Minibinder designs against ribosomal protein bS20

The target was small ribosomal subunit protein bS20 from Chlamydiia, or possibly one domain of it: MATKKDGKKAKRPTADKRMIQNEKRRVQNKNFRSKVKTAIKAFDKAAKETNTESVQSTLSAAHALLDKAAKRGIFKLNKTRRTKSRLALRAAAIKA

The starting design was a 90-residue minibinder: PSAETLANVALYYLRQGDEKKFVKASNALLDQVDESELKEIGRKRPELKRYLIKRFGKDDSYIEKDDGEVTEEEVAEVEEMADEYLAALQ

This is the structural model for those sequences.
Amino acid sequence: MATKKDGKKAKRPTADKRMIQNEKRRVQNKNFRSKVKTAIKAFDKAAKETNTESVQSTLSAAHALLDKAAKRGIFKLNKTRRTKSRLALRAAAIKA
Amino acid sequence: PSAETLANVALYYLRQGDEKKFVKASNALLDQVDESELKEIGRKRPELKRYLIKRFGKDDSYIEKDDGEVTEEEVAEVEEMADEYLAALQ
Repeated sequence: MATKKDGKKAKRPTADKRMIQNEKRRVQNKNFRSKVKTAIKAFDKAAKETNTESVQSTLSAAHALLDKAAKRGIFKLNKTRRTKSRLALRAAAIKA
Repeated sequence: PSAETLANVALYYLRQGDEKKFVKASNALLDQVDESELKEIGRKRPELKRYLIKRFGKDDSYIEKDDGEVTEEEVAEVEEMADEYLAALQ
């Protein structure tokens, strides 16, 4: 009774798997850039509404995504730092 | 120049009334520091903190596409500004 399906996986990546992983990475980077833009827009909306609680939560979310983008090499380090500093200064200007 | 030097340079030109150089030194500072560094610099320099918030606190240019690479020309300009500040201390 051969329900033994050895080789269910646990194989090392092949050249075809490598190519698929490279394409997946490219798509993931594009989606990640969109996530960053969305997070910054959410912060901007919260800032315009002067909703202090939303400003802090969206600021934290945007900062986390910007850090991840820099770690992955999607954004340059100086761009990331400049953007985070500008968001922080805008949040500091909003007090309520 | 270090973040501390850039902060001093920005404050120096702020007090001189040179808005152009204040903005350039401030941008160089903001490009270099993380959140904790910026907070500490502002604690040490309350006047600089107030003007950074006032000048950049309503700026939404971070939404624009800006590849913001620091050119060698921009680095040289900031270094010249730092040299001018240091000479003024003598």

Every structure and outcome here came from computer prediction, and none was measured in a laboratory.

1. The first design combined the binder swaps N27Q, E35S and I53L, and it came out behind the start in the prediction. N27 had hydrogen-bonded to target R86, E35 to target H63, and I53 had rested against target A92 and A93. The variant could not be placed reliably on the target, and no single swap could be blamed. The start remained the current lead.

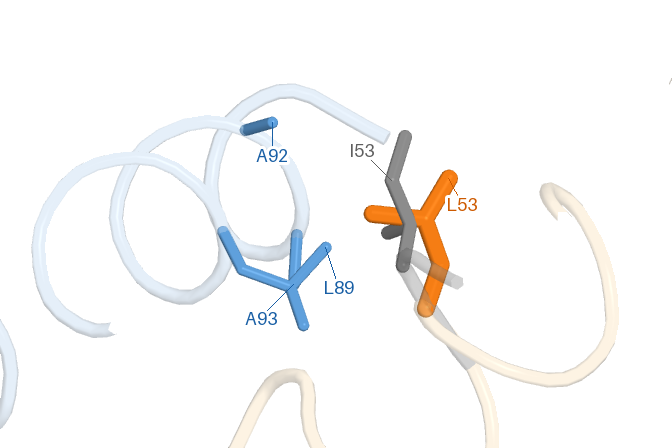
I53L near target L89, A92 and A93, with the old side chain gray, the new one orange and target residues blue. These views use one predicted model apiece and draw its polar contacts as dashes; some don't hold up in repeat predictions, and the text doesn't count them.

2. L30V was computed to be unfavorable. L30, on the binder's second helix, had lain against target S85 and L89, and with valine the binding geometry became uncertain. The shorter, beta-branched side chain may have fallen short of that surface.

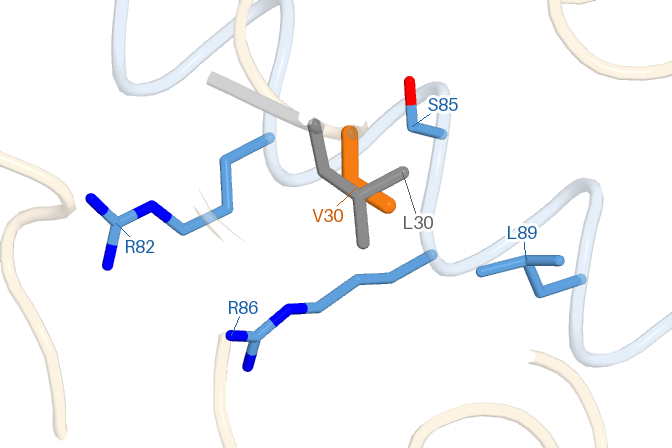
L30V beside target R82, S85, R86 and L89.

3. D31Q was predicted to be severely damaging. Binder D31 had formed a salt bridge with target R82, whereas the glutamine variant found no dependable position. Glutamine gave up the charge while adding length, and either change could have mattered.

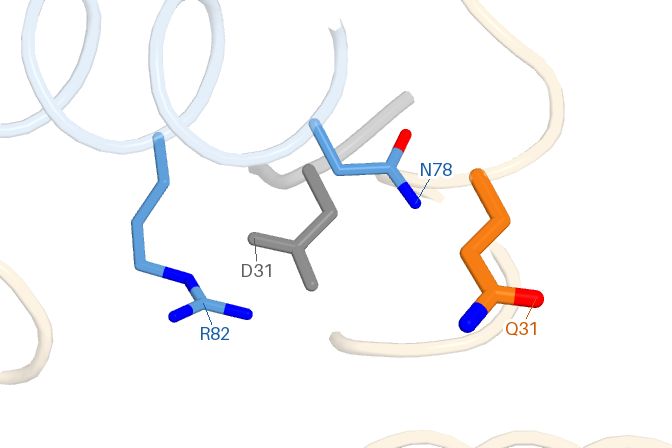
D31Q overlaid on the earlier pose, with target N78 and R82.

4. D31A, Q32Y and D60P together came out far ahead in the prediction. Binder A31 gave up the salt bridge and nestled against target N78 and R82, while its neighbors N27 and L30 gained backbone hydrogen bonds with R82, suggesting that the helix sat more snugly. Y32 kept the backbone bond to target R81. P60, in the fifth helix, removed an acid close to target D44 and leaned on target R90, although binder Y62 lost its bond to that arginine. This design alone could not divide the credit, and all three swaps passed into the current lead.

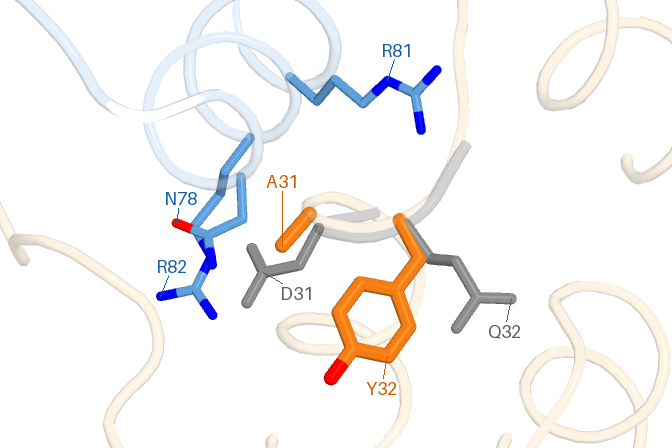
D31A and Q32Y beside target N78, R81 and R82.

5. Reversing one of them with A31D was computed to be highly unfavorable. Alanine's fit against target N78 and R82 gave way to an uncertain placement. Since nothing else changed, this showed that the current lead relied on A31, perhaps because a small side chain mattered more here than a complementary charge.

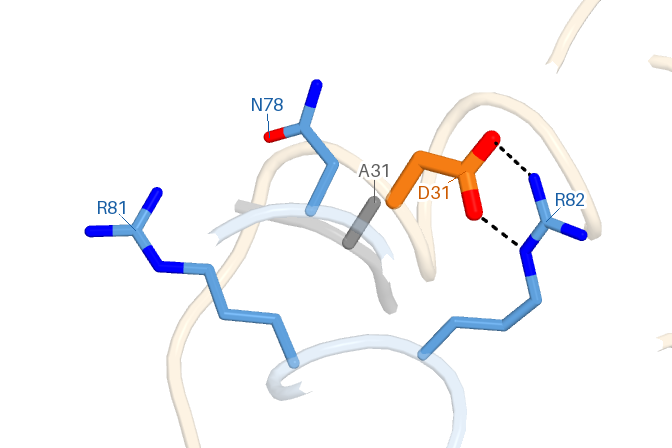
A31D beside target N78, R81 and R82.

6. A design with A31D, P60D and Y62F fell far behind in the prediction. Binder D31 and D60 made salt bridges with target R82 and R90, but D60 was again near the like-charged target D44, and binder N27 lost its backbone bond to R82. F62 touched target R86 and L87 but lacked the hydroxyl for tyrosine's bond to the R86 backbone. A31D had been costly alone, so the other two swaps were hard to judge.

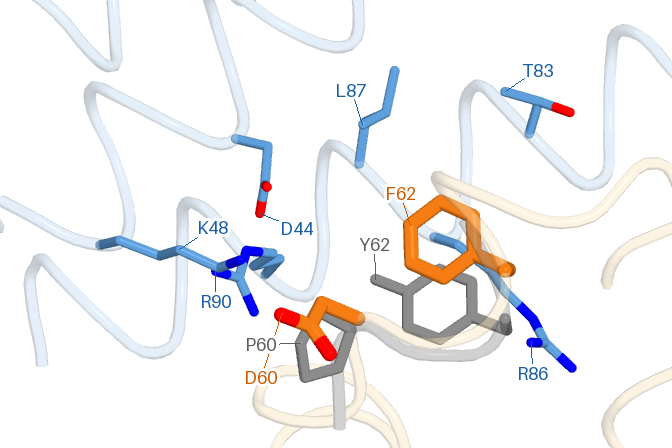
Y62F and P60D among target D44, R86, L87 and R90.

7. A28D, L52I and F56L were jointly predicted to weaken binding sharply. In the binder, A28 had only grazed target R82, L52 had pressed against target L89, and F56 had brushed target R86 and L89. No trustworthy arrangement emerged. Reshaping the hydrophobic surface facing L89 was one possible cause, and burdening the second helix with another acid was another.

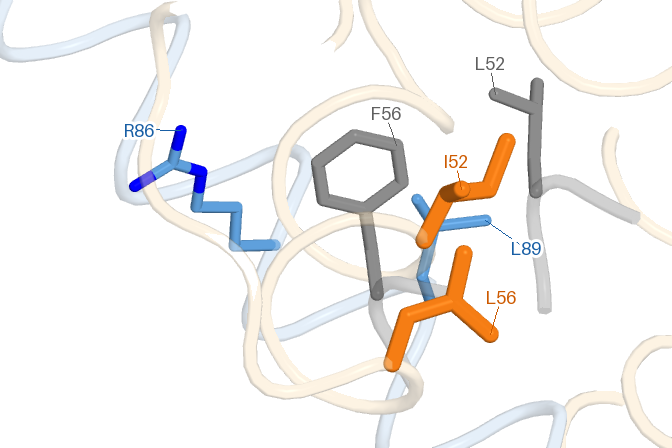
F56L and L52I overlaid on the earlier pose, with target R86 and L89.

8. F56M alone was computed to be very unfavorable, leaving the complex poorly defined. The light contact of binder F56 with target R86 and L89 hardly explained such a loss. The ring, on the fourth helix, may have supported the binder's own fold in a way flexible methionine could not.

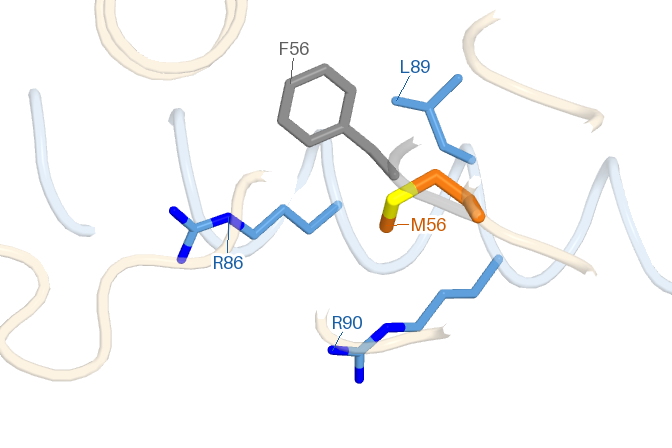
F56M near target R86, L89 and R90.

9. The prediction put D34L, E35R and D66N far behind the current lead. Binder D34 had skimmed target R81, while E35 and D66 had formed salt bridges with target K84 and K79. The variant's position was unresolved. Removing acids and adding an arginine plausibly suited this basic face poorly, though the effects could not be separated.

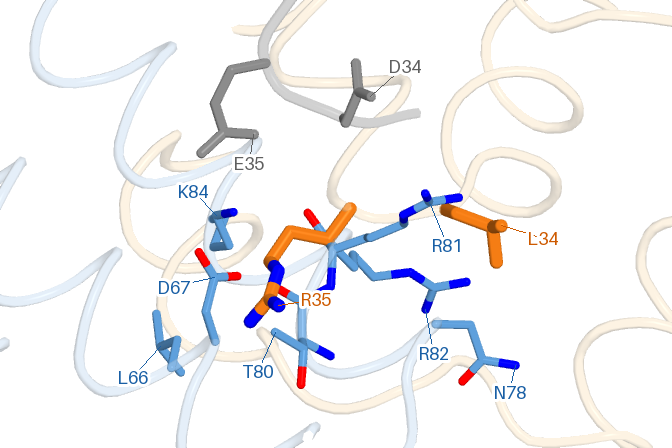
E35R and D34L overlaid on the earlier pose, with target D67, R81 and K84.

10. The combination of F56Y, Y62I and D66A was predicted to be heavily damaging. Binder Y56 made fuller contact with target R86 and L89, but I62 lost tyrosine's hold on R86, and A66 could not keep the salt bridge to target K79. Binder P60 and I63 also let go of target R90 and L87, so the fifth helix seemed to have loosened.

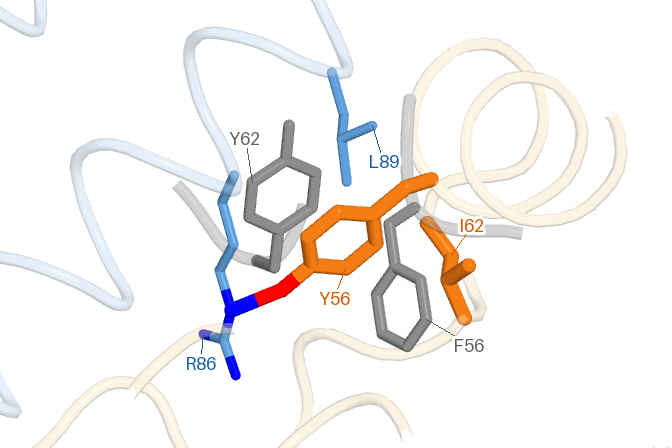
Y62I and F56Y near target R86 and L89, with the old binder overlaid on the new pose.

11. L30Y was predicted to weaken binding greatly. Binder L30 had fitted against target S85 and L89, with backbone hydrogen bonds to R82 and S85, and the tyrosine variant had no convincing placement. With both smaller valine and larger tyrosine disfavored, the site appeared to need leucine's size and shape.

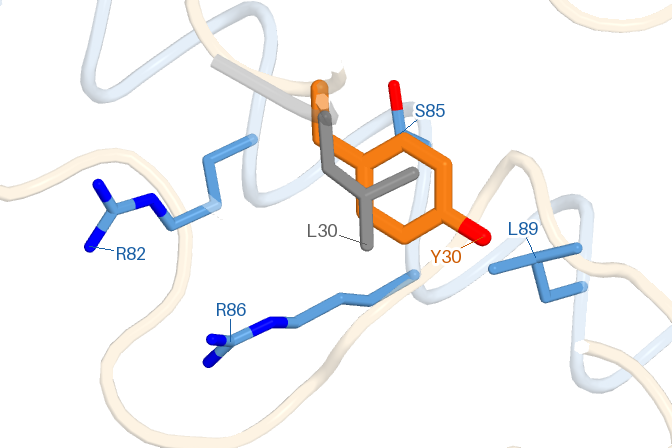
L30Y overlaid on the earlier pose, with target R82, S85, R86 and L89.

12. A31N also came out far behind in the prediction. The asparagine made a hydrogen bond to target R82, but alanine's contact with target N78 disappeared, as did the backbone bonds from binder N27 and L30 to R82. As with aspartate, a larger polar group probably kept the helix from settling closely.

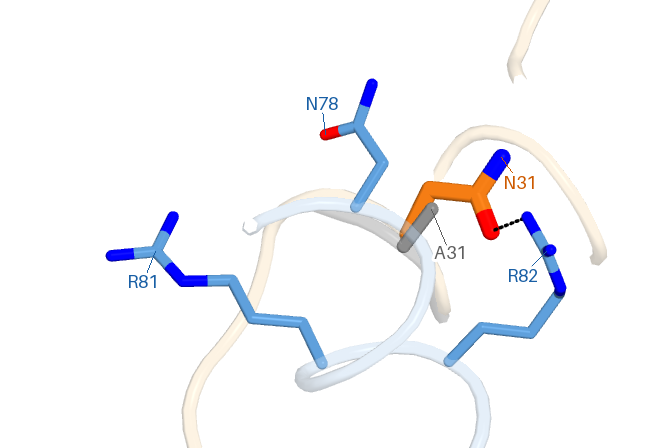
A31N beside target N78, R81 and R82.

13. F56Q was computed to be strongly unfavorable, and the binder could not be located with confidence. Again, the slight touch of F56 on target R86 and L89 was too little to account for it. Glutamine, like methionine, lacked the rigid ring that may have braced this region.

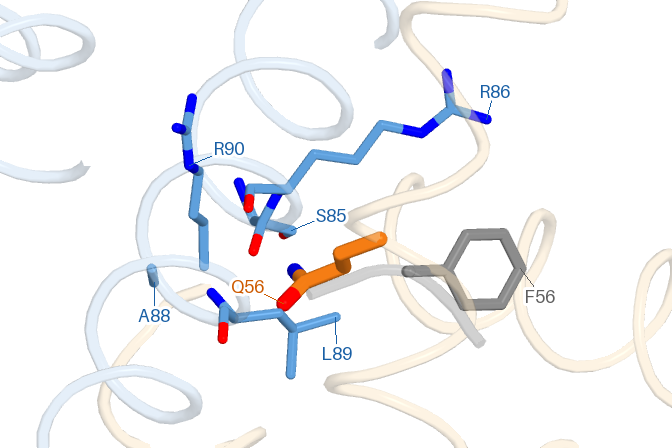
F56Q overlaid on the earlier pose, with target R86, L89 and R90.

14. For L38A, the predicted damage was severe. L38, on the binder's third helix, had rested on target S85, and the alanine variant had no settled binding mode. Trimming the leucine probably left a gap at the interface or between the binder's helices.

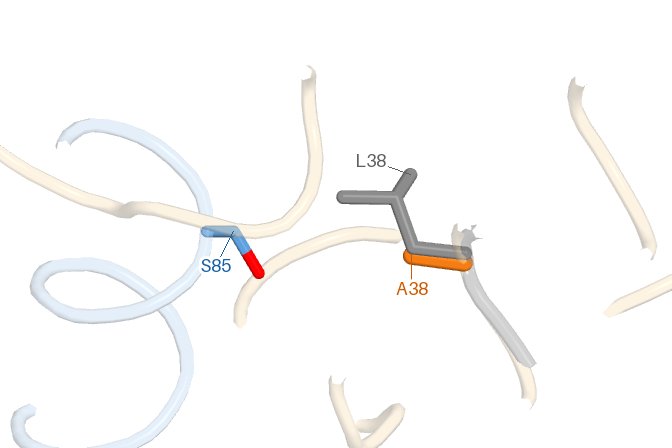
L38A overlaid on the earlier pose, with target S85.

15. Together, N27E, L52M and D67Q were computed to be markedly unfavorable. Binder E27 traded asparagine's hydrogen bonds for salt bridges with target R82 and R86. Meanwhile, M52 scarcely reached target L89, and Q67 lost the salt bridge that binder D67 had made with R86. Binder E69 also lost its charge pairing with target K76. The new salt bridges evidently did not rescue the combination.

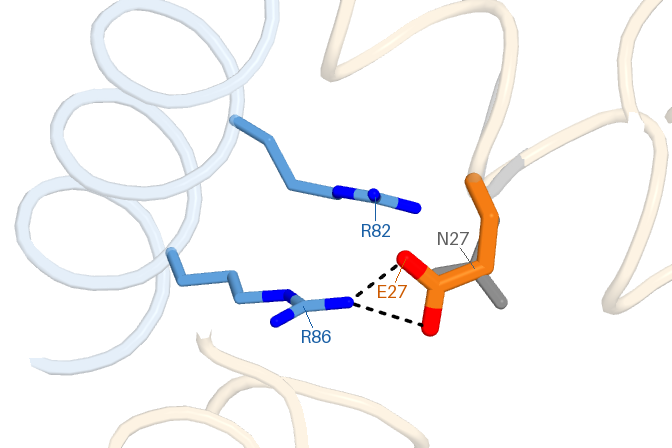
N27E beside target R82 and R86.

16. E35I was predicted to be advantageous. Binder E35 had made a hydrogen bond to target H63 and a salt bridge with target K84, but it also lay near the negatively charged target D67. Isoleucine instead made nonpolar contact with H63 and K84. Relief of that repulsion and a good hydrophobic fit likely outweighed the lost polar bonds, including the one from binder Y62 to the target's R86 backbone. I35 was carried into the current lead.

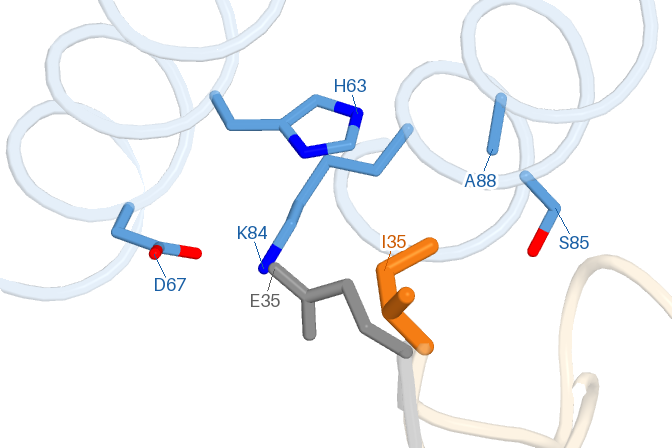
E35I among target H63, D67, K84, S85 and A88.

17. G57P, E74T and A76K left the design far behind in the prediction, with no reliable docking. Binder G57 had lightly touched target L89, R90 and A93, E74 had paired with target R82, and A76 had no lasting target contact. Proline may have distorted the fourth helix, and the other swaps made the binder less complementary to a positive surface, but none was tested alone.

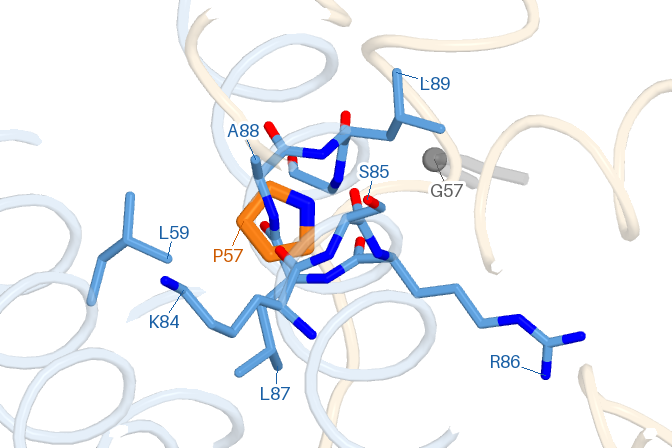
G57P overlaid on the earlier pose, with target R86, L89 and R90.

18. I35T, F56Y and E69K were predicted to weaken binding substantially. Binder T35 still met target K84 but no longer H63, and K69 lost glutamate's contact with target K76, as might be expected between two lysines. Y56 again lay against target R86 and L89. In the binder's loop, D66 switched from target K79 to R82, and D67 lost its salt bridge with target R86. Tyrosine at 56 had appeared only alongside other swaps, so its own effect stayed unknown.

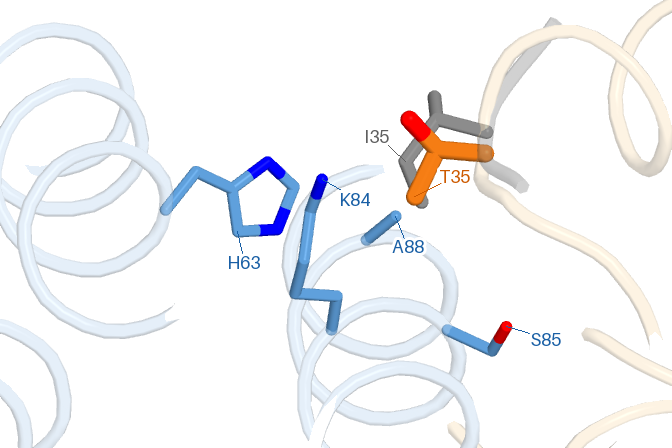
I35T beside target H63, K84, S85 and A88.

The best overall was design 16, which carried D31A, Q32Y, E35I and D60P and came out far ahead of the start, with a confidently predicted interface: PSAETLANVALYYLRQGDEKKFVKASNALLAYVDISELKEIGRKRPELKRYLIKRFGKDPSYIEKDDGEVTEEEVAEVEEMADEYLAALQ

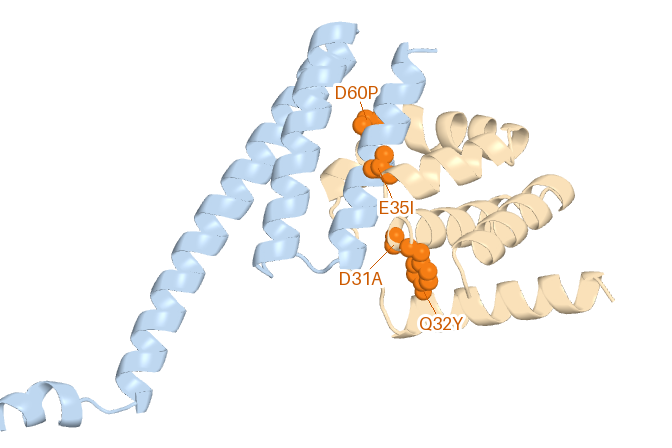
The final complex, with the target pale blue, the binder pale orange and side chains that differ from the start as orange spheres.

What the predictions favored against this target was a close fit along its helix from N78 to A93. The clearest preferences in the binder were a small alanine at 31 against target N78 and R82, leucines at 30 and 38 against target S85, and a hydrophobic isoleucine at 35 against target H63 and K84. Phenylalanine at 56 mattered despite its faint contact. Binder L52 and I53 covered target L89, A92 and A93, while Y62 and I63 met target R86 and L87, although these positions were changed only in combinations or not at all.

Around that fit, binder N27 supplied hydrogen bonds to target R82 and R86, and the acids D66, D67 and E74 paired with target K79, R82 and R86, with binder E69 against target K76. The predictions favored keeping those acids, but an added salt bridge was no guarantee of improvement. They argued against larger polar residues at 31, resizing L30, trimming L38, putting flexible chains in place of F56 and, more tentatively, placing acids near target D44 or D67.